The target is the cyclic-phosphate processing receiver domain-containing protein from Aliarcobacter, perhaps only one domain of it. The binder is an antibody Fv, a heavy and a light variable domain, each numbered sequentially along its chain.

Target sequence: MKNKLYLDDVRKLPDDSYFLVRSYEEAVNHVKENGIPSFISFDHDLGLDENNQLAKTGFDFAKWLVEMDIDNIFLFPKNFSFYVHSSNSVGKENIHSYLTNYLKFKNTK

The site has two halves. One is a loop near the target's start, Asp9 to Pro14, with Arg22 close by; it is rich in positive charge and faces the light chain. The other faces the heavy chain: strand residues Phe82 and Tyr83, the Ser86 to Asn88 loop, and a helix carrying Ser89, Lys92, Glu93 and His96. Phe39 and Asp45 lie at its edges.

Starting binder, heavy then light: VH: QVQLQQSGAELVRPGTSVKISCKASGYNFTISEMGWVKQRPGHGLEWIGDIQAQLLQANYNEKFKGKATLTADTSSSTAYMQLSSLTSEDSAVYFCATEYSGNVYWGQGTTLTVSS VL: DIQMTQSSSSFSVSLGDRTTITCKASEDIRNRLAWFQQKPGNAPRLLISGASTLQTGVPSRFSGSGSGKDYTLSITSLQTEDVATYYCQQDFSFQRTFGGGTKLEIK

In silico complex, binder last:
Amino acid sequence: MKNKLYLDDVRKLPDDSYFLVRSYEEAVNHVKENGIPSFISFDHDLGLDENNQLAKTGFDFAKWLVEMDIDNIFLFPKNFSFYVHSSNSVGKENIHSYLTNYLKFKNTK
Amino acid sequence: QVQLQQSGAELVRPGTSVKISCKASGYNFTISEMGWVKQRPGHGLEWIGDIQAQLLQANYNEKFKGKATLTADTSSSTAYMQLSSLTSEDSAVYFCATEYSGNVYWGQGTTLTVSS
Amino acid sequence: DIQMTQSSSSFSVSLGDRTTITCKASEDIRNRLAWFQQKPGNAPRLLISGASTLQTGVPSRFSGSGSGKDYTLSITSLQTEDVATYYCQQDFSFQRTFGGGTKLEIK
């Protein structure tokens, strides 16, 4: 069972140990079906949706994951870790800081 | 300003190893990748690999597996590339490079000469 | 691995002319293409990312186009400072690859 998620609207998978999702919606659906994976690699910019409007971002997905964990709907696994592979440096910092701060606070409670 | 400063030129004998450094400043090194590129005259640019400083995980061009070893030290914001079992084919200019805010920043290059 | 082919290794162009450098990928790279400029003794410089996005500070006489496997760098009104070697690079795959380079010279 693949337990590593790669969120990227364009690029090829790094290797076949990842499950690929191409959008916020695909990422959310994957979690609804399988729970939060032990590892997620995020892109920030996910292009346009089917209506040619700006798609929800990898940061939107990170926020959704935290909301799910706060509400005890889908929990981060004990060994959860992540990477942000985006070339958008603001988005990279935002996702990294948001998740790092949440996981650090949760684990030191 | 993003800056990458590489270690100086090396003249070494075949069969030895060398370690080239790339010190980064002006951005968050820990969450970034550092790439490495080889350039020989007449051979253009070859991607060697990159390292994710946060995870200390490297991805290599298959051609360079066993030749290059990429490491990083987040406390000093420095990436390293070790080249082993050197031959004359390893004589080249080696660059480190990183992507930041949609641009690519390069070190100045390190000339390696492998001479018998 | 994705092979990147630049069909011309070098050619000469007159000042003020338009020139076109081509790059062909062995498979669809979905616009994950960059163009780099390199002058002798210097590191490469990013000109264009995403096939067509001009980097800040790059003169507007540079432009990129293409899709799928076929990509083009165009330089209008060639200047003396444009004498360089130009490389395409794909990052659609984590196994990044460069084209062989195209050296641009003045007649």
């Amino acid at each position: 069972m693949k337990n590593k998620l790669y969120l990227d609207d364009v690029r090829k998978l790094p290797d076949d140990s990842y499950f690929l999702v191409r959008s916020y919606e695909e990422a959310v659906n994957h979690v609804k079906e399988n729970g939060i994976p032990s590892f997620i690699s995020f892109d920030h910019d996910l292009g346009l949706d089917e209506n040619n409007q700006l798609a929800k971002t990898g940061f939107d997905f990170a926020k959704w994951l935290v909301e799910m964990d706060i509400d005890n709907i889908f929990l981060f696994p004990k060994n959860f870790s992540f990477y942000v592979h985006s070339s958008n440096s603001v988005g990279k910092e935002n996702i990294h800081s948001y998740l790092t701060n949440y996981l650090k606070f949760k684990n030191t409670k | 300003q993003v800056q990458l400063q590489q270690s100086g030129a090396e003249l070494v004998r075949p069969g030895t190893s060398v370690k080239i450094s790339c010190k980064a400043s002006g951005y968050n090194f820990t969450i970034s990748e550092m790439g490495w590129v080889k350039q020989r005259p007449g051979h253009g640019l070859e991607w060697i690999g990159d390292i994710q400083a946060q995870l200390l995980q490297a991805n290599y061009n298959e051609k360079f597996k066993g030749k290059a070893t990429l490491t990083a030290d987040t406390s000093s914001s420095t990436a390293y590339m070790q080249l082993s079992s050197l031959t004359s084919e390893d004589s080249a200019v080696y660059f480190c490079a990183t992507e930041y805010s949609g641009n690519v920043y390069w070190g100045q290059g390190t000339t390696l000469t492998v001479s018998s | 691995d994705i092979q990147m082919t630049q069909s011309s290794s070098s050619f000469s162009v007159s000042l003020g002319d338009r020139t076109t450098i081509t790059c062909k990928a062995s498979e669809d790279i979905r616009n994950r293409l960059a163009w780099f400029q390199q002058k002798p003794g210097n590191a490469p410089r990013l000109l264009i990312s995403g096939a067509s996005t001009l980097q800040t500070g790059v003169p507007s006489r540079f432009s990129g186009s293409g899709s799928g496997k076929d990509y083009t760098l165009s330089i209008t009104s060639l200047q003396t400072e444009d004498v360089a070697t130009y490389y395409c690079q794909q990052d659609f795959s984590f196994q990044r690859t460069f084209g062989g380079g195209t050296k641009l010279e003045i007649k």

In the starting model, heavy Ile31 lies against Lys92, Glu93 and His96, while light Phe92 covers Val10, Arg11 and Lys12. Each design below mutates the parent sequence, the best so far, and replaces it only if predicted to bind better. All structures and outcomes are computed; no experiment has tested them.

## Design 1: heavy 32 and 55, light 32 and 94

The affinity conferred by heavy S32G and L55N with light R32L and F94P is predicted to equal that of the parent sequence, which stays. Asn55 loses most of Leu55's packing on target Phe39 and Tyr83, and heavy Glu33 loses its salt bridge with Lys92. On the light chain, Leu32 keeps Val10 but leaves Arg11, Pro94 still covers Pro14, and Asp91 gains a salt bridge with Arg11. Gains and losses may roughly cancel.

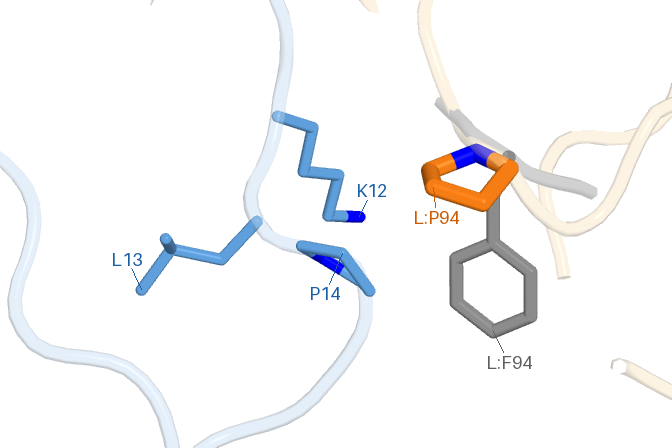
Light F94P beside target Lys12, Leu13 and Pro14, with the old side chain gray, the new one orange and the target blue. The close-ups each come from a single predicted structure, whose polar contacts are dashed; the text follows the consensus of the predictions, so the two can differ.

## Design 2: heavy 101 and light 32

In silico, heavy S101R with light R32Y should lower affinity for the target by a wide margin, so the parent sequence stays. Ser101 makes only slight contact with target Ser87 and Ser89. Light Arg32 packs on Val10 and Arg11, with its positive charge close to Arg11's. Tyr32 would remove that like charge, yet the model cannot place this complex reliably, so the new contacts cannot be read and the drop stays unexplained.

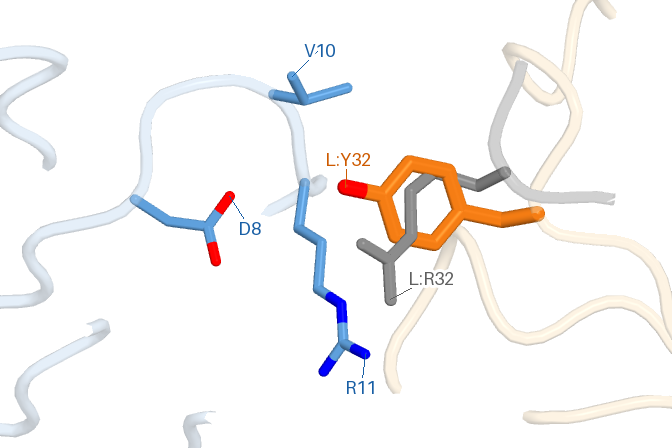
Light R32Y near target Asp8, Val10 and Arg11.

## Design 3: light 92 and 94

Applied to this binder, light F92Y with F94W is predicted to be beneficial for binding the target, and the pair joins the parent sequence. Both residues sit in CDR-L3. Tyr92 keeps Phe92's packing on target Val10, Arg11 and Lys12 and its backbone-to-backbone hydrogen bond with Lys12; Trp94 still packs on Pro14. The listed contacts are unchanged, so they do not explain the gain. Tyrosine's added polarity and tryptophan's larger ring may both suit this loop.

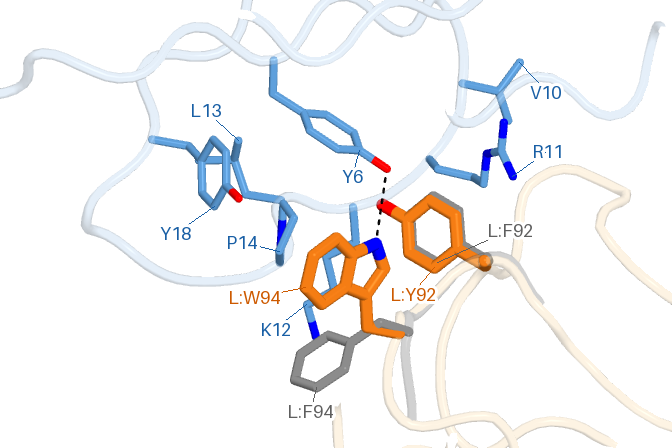
Light F92Y and F94W against the target loop, including Val10, Arg11, Lys12 and Pro14.

## Design 4: heavy 33, 54, 101 and 102

The affinity conferred by heavy E33D, Q54Y, S101D and G102Y is predicted to exceed that of the parent sequence, and all four are carried forward. Asp33 touches target Tyr83 less than Glu33 did. Tyr54 keeps the side-chain hydrogen bond to the backbone of Phe82 and adds His96 to its packing. Asp101 hydrogen-bonds to Ser89 and pairs with the backbone of Ser87, where Ser101 made only light contact. Tyr102 reaches Asp45 with a hydrogen bond and covers Ser87 and Asn88, which Gly102 could not. The new polar and aromatic contacts in CDR-H3 probably help, though no single mutation can claim the gain.

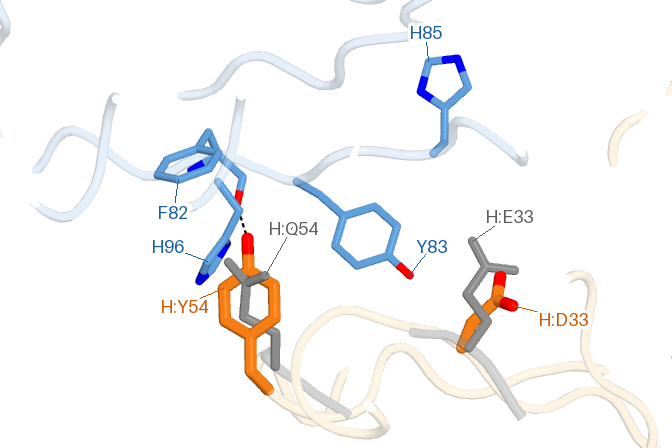
Heavy Q54Y and E33D near target Phe82, Tyr83, His85 and His96.

## Design 5: heavy 100 and light 92

In silico, heavy Y100P with light Y92I should lower affinity for the target strongly, and the parent sequence is kept. Tyr100 packs on target Ser89; Pro100 gives that up for a backbone hydrogen bond to Lys92. Ile92 keeps its backbone bond with Lys12 but packs on Val10 instead of Arg11 and Lys12. Nearby, heavy Asp101 loses its hydrogen bond to the Ser89 side chain, and light Arg30 loses its bond to the Val10 backbone. Losing two aromatic side chains may contribute, but the pair cannot be separated.

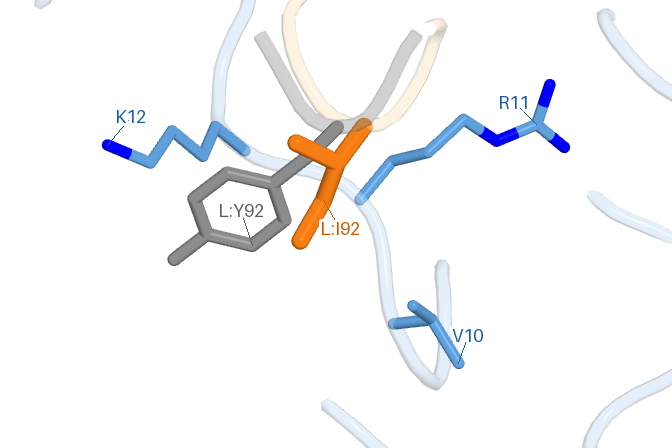
Light Y92I over target Val10, Arg11 and Lys12.

## Design 6: heavy 56 and light 95

Applied to this binder, heavy L56Q with light Q95L is predicted to be beneficial for binding the target, and both enter the parent sequence. Heavy 56 lies in CDR-H2 and light 95 in CDR-L3, and neither residue holds a steady contact with the target before or after the change. One position turns from greasy to polar, the other from polar to greasy. The contacts offer no explanation; an indirect effect on the loops is possible but not shown.

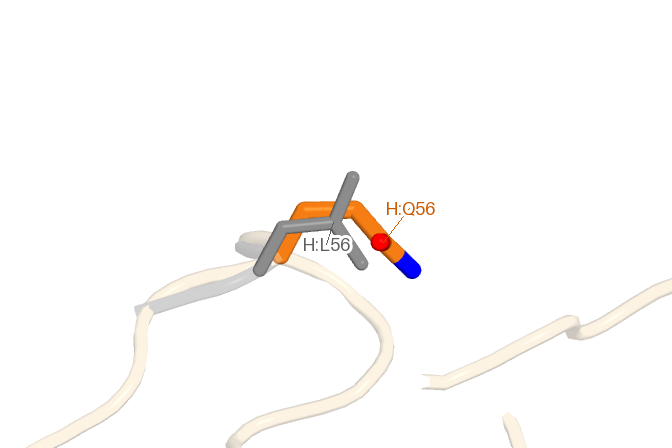
Heavy L56Q, with no target residue close enough to be drawn.

## Design 7: heavy 31 and light 92

The affinity conferred by heavy I31V with light Y92A is predicted to trail far behind that of the parent sequence, which stands. Ile31, in CDR-H1, packs on target Lys92, Glu93 and His96 and makes a backbone hydrogen bond to Lys92. Val31, one carbon smaller, loses that bond and the packing on Glu93. Ala92 keeps only the backbone pairing with Lys12, since its small side chain no longer covers Arg11 and Lys12. Lost surface contact on both chains is a likely part of the drop.

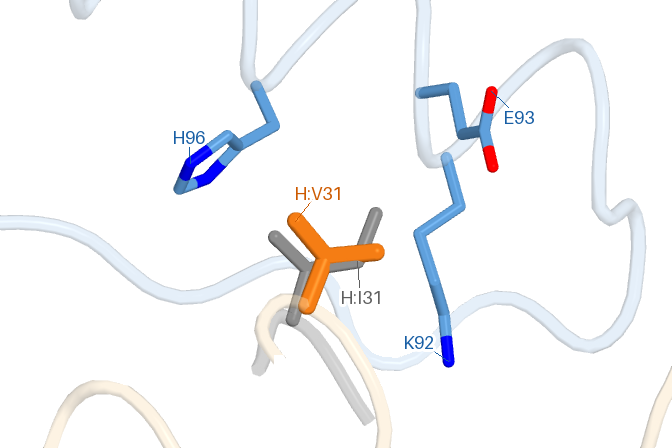
Heavy I31V beside target Lys92, Glu93 and His96.

## Design 8: heavy 31, 32, 52 and 54

In silico, heavy I31T, S32P, Q52F and Y54F should lower affinity for the target severely, leaving the parent sequence in place. Before the change, Ile31 holds Lys92, Glu93 and His96, Gln52 packs on Tyr83, and Tyr54 packs on His96; Ser32 contributes little. Afterwards the model gives no dependable placement, so no new contact can be trusted. Threonine is more polar than isoleucine and may suit the Ile31 spot less well, but four simultaneous changes hide each one's share.

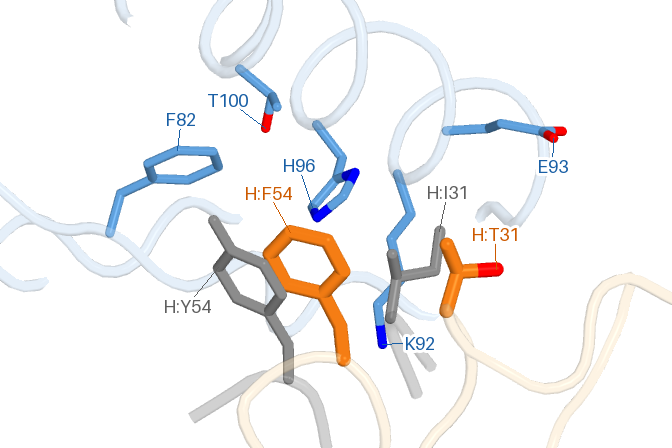
Heavy I31T and Y54F near target Phe82, Lys92, Glu93, His96 and Thr100.

## Design 9: heavy 28 and light 32

Applied to this binder, heavy N28H with light R32G is predicted to be highly detrimental to binding the target, so the parent sequence remains. Asn28, in CDR-H1, hydrogen-bonds to target Glu93 and packs on it; His28 only grazes it. Gly32 has no side chain to cover Val10 and Arg11 as Arg32 did, and that contact disappears. Light Arg30 shifts too, gaining a bond to the backbone of Asp9 while losing its packing on Val10. Contact is thinned at both ends of the interface, which may explain the fall.

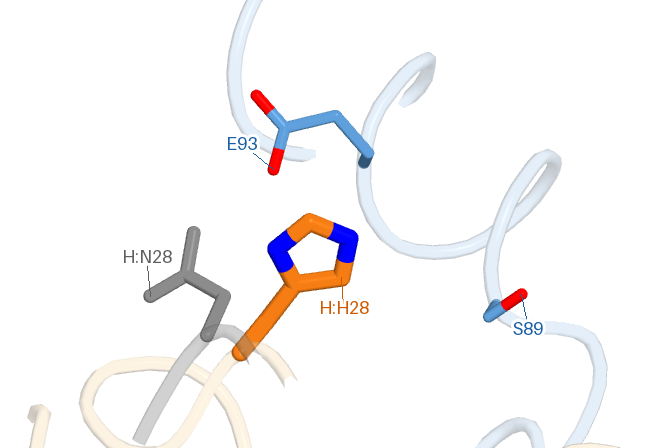
Heavy N28H near target Ser89 and Glu93.

## Design 10: heavy 31 and 102, light 30 and 32

The affinity conferred by heavy I31A and Y102S with light R30G and R32K is predicted to trail that of the parent sequence by a large margin, and nothing is carried forward. In the parent sequence, Ile31 packs on target Lys92, Glu93 and His96, Tyr102 bonds to Asp45, Arg30 bonds to the Val10 backbone, and Arg32 packs on Val10 and Arg11. The model cannot settle the mutated complex. Three of the four replacements are much smaller, so lost contact area is a reasonable suspicion, not a demonstrated cause.

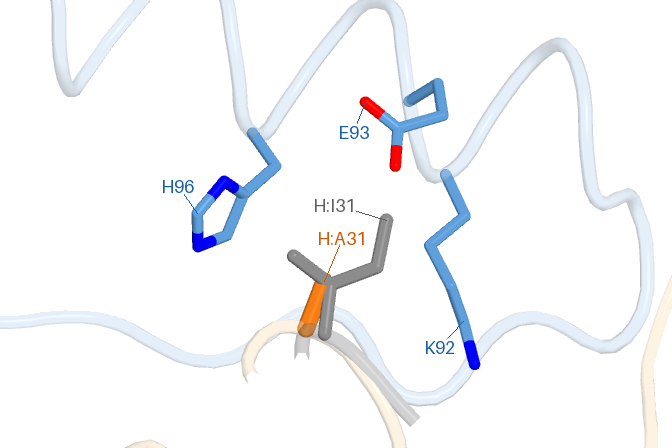
Heavy I31A beside target Lys92, Glu93 and His96.

## Design 11: heavy 100 and 102

In silico, heavy Y100G with Y102S should lower affinity for the target, and the parent sequence holds. Both positions are in CDR-H3. Tyr100 packs on target Ser89, whereas Gly100 only brushes Ser87. Tyr102 bonds to Asp45 and covers Ser87 and Asn88; Ser102 keeps no steady contact. Ile31 also loses its backbone hydrogen bond to Lys92. Removing two large aromatic side chains probably costs contact here, though the design cannot say which tyrosine matters more.

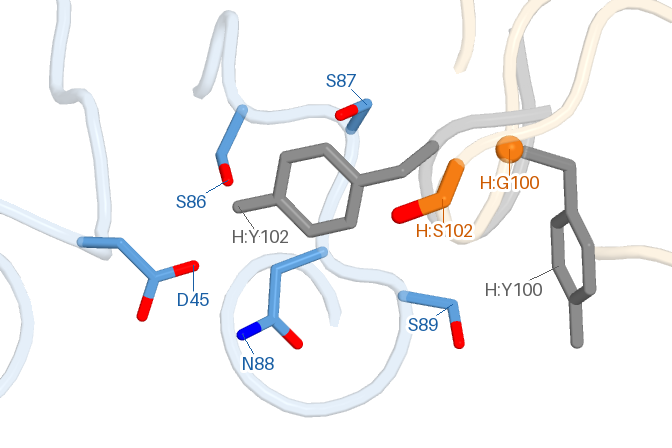
Heavy Y102S and Y100G around target Asp45, Ser87, Asn88 and Ser89.

## Design 12: heavy 54 and light 91

Applied to this binder, heavy Y54H with light D91E is predicted to be detrimental to binding the target, and the parent sequence is retained. Tyr54 packs on target His96; the smaller His54 packs on Tyr83 instead. Light Asp91 and its replacement Glu91 both sit at the margin of Arg11, with the same negative charge and little contact. The visible change is therefore at heavy 54, where a smaller ring may cover the helix less well, but a contribution from light 91 cannot be excluded.

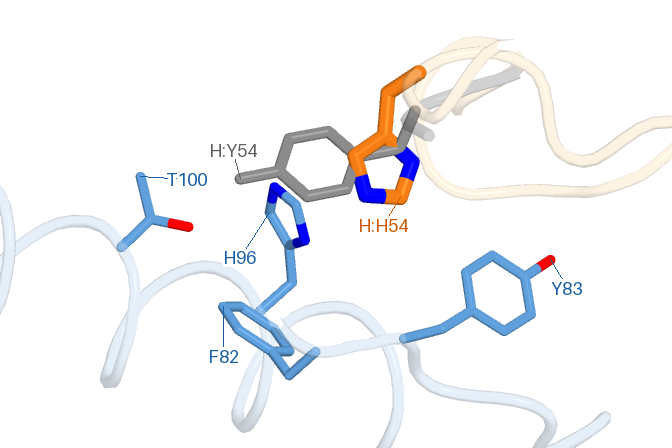
Heavy Y54H near target Phe82, Tyr83, His96 and Thr100.

## Design 13: heavy 99 and light 92

The affinity conferred by heavy E99S with light Y92Q is predicted to trail that of the parent sequence, which goes on unchanged. Glu99 and Ser99 both make only faint contact with target Ser87. Gln92 actually gains: it keeps Arg11, Lys12 and the backbone pairing, and adds packing on Val10 and a hydrogen bond to its backbone. Elsewhere, Asn28 stops packing on Glu93 and Asp101 loses its bond to the Ser89 backbone. Those losses may outweigh the local gain; more contacts at one residue do not ensure a better design.

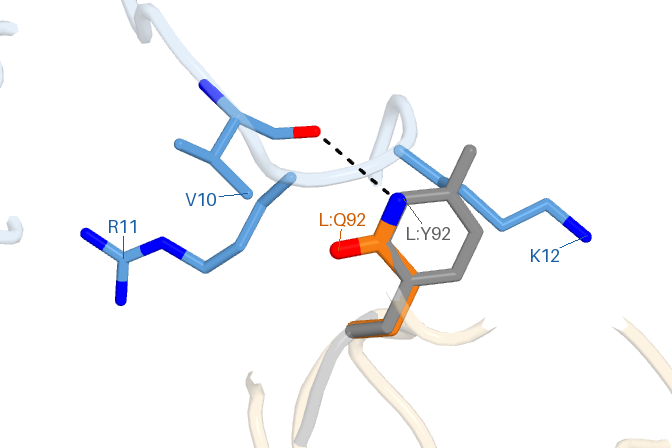
Light Y92Q over target Val10, Arg11 and Lys12.

## Design 14: heavy 31 and 102, light 30 and 92

In silico, heavy I31P and Y102F with light R30K and Y92H should lower affinity for the target greatly, so the parent sequence persists. Pro31 still packs on Lys92 and His96 but loses Glu93 and the backbone bond to Lys92. Phe102 keeps its packing, yet without tyrosine's hydroxyl it cannot bond to Asp45. Lys30 retains Val10 but not the bond to its backbone. His92 keeps the contacts of Tyr92 and adds Val10. Heavy Asn28 also lets go of Glu93. Several lost hydrogen bonds probably add up.

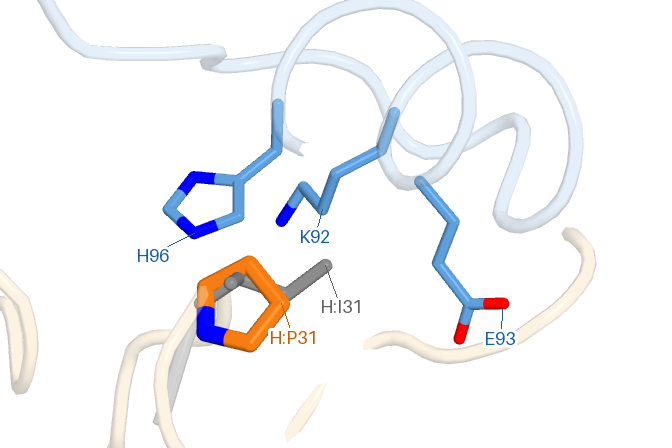
Heavy I31P beside target Lys92, Glu93 and His96.

## Design 15: heavy 32, 54, 101 and 102

Applied to this binder, heavy S32I, Y54K, D101R and Y102P are together predicted to be strongly detrimental to binding the target, and the parent sequence stays. Arg101 forms a salt bridge with target Asp45 but gives up Asp101's hydrogen bonds to Ser89. Pro102 loses all steady contact, including Tyr102's own bond to Asp45. Ile32 gains packing on Ser89, and Lys54 still lies on His96. The new salt bridge apparently does not make up for what CDR-H3 loses.

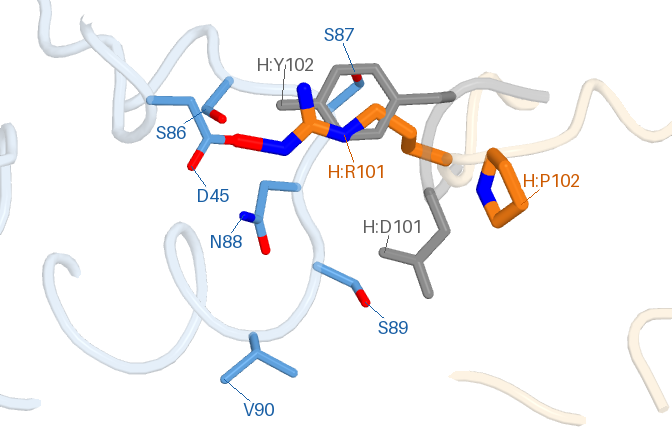
Heavy D101R and Y102P around target Asp45, Ser87, Asn88 and Ser89.

## Design 16: heavy 31 and 33

The affinity conferred by heavy I31K with D33W is predicted to fall far short of that of the parent sequence, which is kept. Ile31 packs on target Lys92, Glu93 and His96, and Asp33 makes a backbone hydrogen bond to Tyr83. No trustworthy placement emerges for the mutant, so its contacts are unknown. Tryptophan is far bulkier than aspartate and may not fit in the middle of this interface, but the two mutations cannot be told apart.

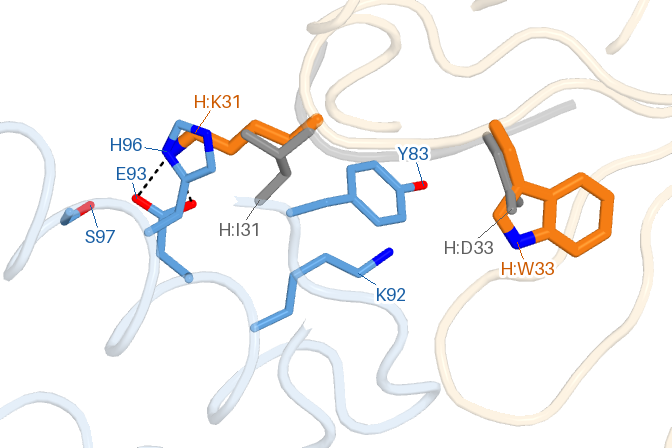
Heavy I31K and D33W near target Tyr83, Lys92, Glu93 and His96.

## Design 17: heavy 99 and light 91

In silico, heavy E99G with light D91S should lower affinity for the target markedly, and the parent sequence is unchanged. Glu99's faint touch on target Ser87 vanishes with Gly99, while Ser91 stays as marginal to Arg11 as Asp91. The larger shifts are elsewhere: Asp101 loses both hydrogen bonds to Ser89, and Ile31 loses its backbone bond to Lys92, although Tyr54 regains Phe82 and Tyr83. Both mutations remove a negative charge, and glycine may loosen CDR-H3, but the cause is uncertain.

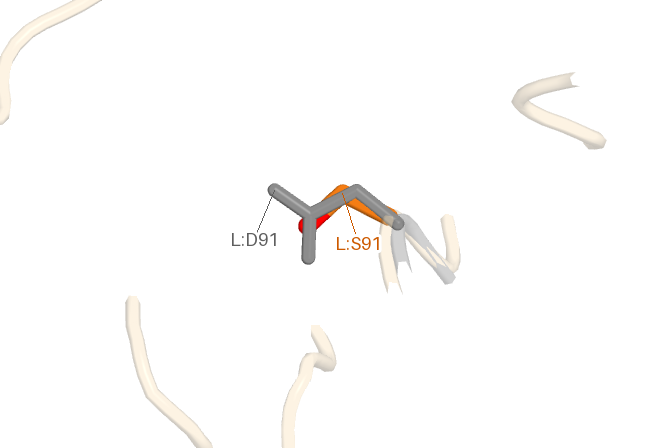
Light D91S, with no target residue close enough to be drawn.

## Design 18: light 30 and 92

Applied to this binder, light R30D with Y92R is predicted to be severely detrimental to binding the target, and the parent sequence remains. Asp30 still packs on target Val10 but loses Arg30's hydrogen bond to its backbone. Arg92 makes that bond instead and keeps the backbone pairing with Lys12, but it leaves Arg11 and brings its positive charge close to Arg22. Adding positive charge beside an already positive loop is a plausible reason for the drop.

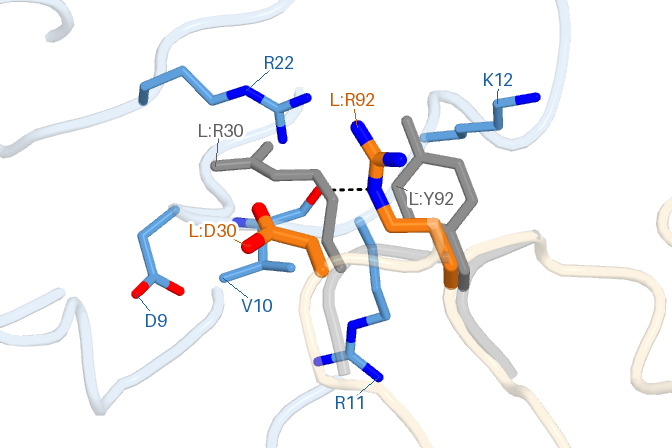
Light Y92R and R30D near target Val10, Arg11, Lys12 and Arg22.

## The best design

The parent sequence that emerges from design 6 is the overall best, predicted to bind far better than the starting binder. It carries heavy E33D, Q54Y, L56Q, S101D and G102Y, and light F92Y, F94W and Q95L.

Final binder, heavy then light: VH: QVQLQQSGAELVRPGTSVKISCKASGYNFTISDMGWVKQRPGHGLEWIGDIQAYLQQANYNEKFKGKATLTADTSSSTAYMQLSSLTSEDSAVYFCATEYDYNVYWGQGTTLTVSS VL: DIQMTQSSSSFSVSLGDRTTITCKASEDIRNRLAWFQQKPGNAPRLLISGASTLQTGVPSRFSGSGSGKDYTLSITSLQTEDVATYYCQQDYSWLRTFGGGTKLEIK

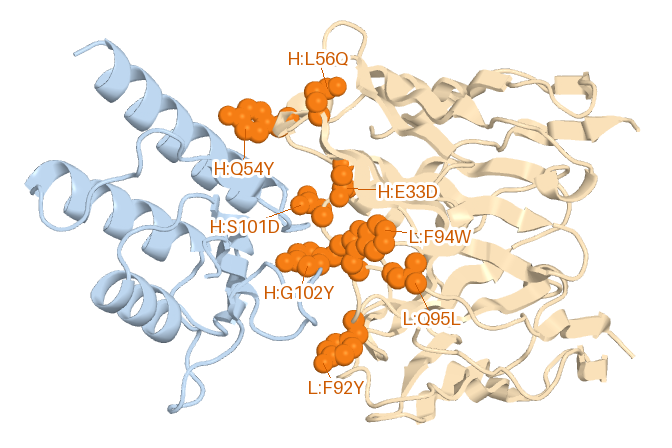
The whole final complex, target pale blue and binder pale orange, with the side chains that differ from the start as orange spheres.

## What this target wants from a binder

Every design combines mutations, so these lessons are what the predictions favor, not proven rules for single residues.

On the heavy chain, keep Ile31 against Lys92, Glu93 and His96: valine, threonine, alanine, proline and lysine all appear in designs that fall far behind. Keep Asn28 for Glu93. At 54, tyrosine is favored over phenylalanine, histidine and lysine. In CDR-H3, an acidic, hydrogen-bonding Asp101 suits Ser89, and tyrosines at 100 and 102 supply packing, with Tyr102 also reaching Asp45. Avoid arginine at 101 and small residues or proline at 100 and 102.

On the light chain, Tyr92 is the favored cover for Arg11 and Lys12; isoleucine, alanine, glutamine, histidine and arginine all come in losing designs, even when the backbone bond to Lys12 survives. Arg30 is best left to hold the Val10 backbone. Position 32 is less clear, since leucine occurs in a design that merely ties. Glu27, in a salt bridge with Lys12, is never varied but fits the loop's positive charge.

Above all, avoid trading broad, well-fitted contact for one new charge or bond, and avoid adding positive charge near Arg11 and Arg22.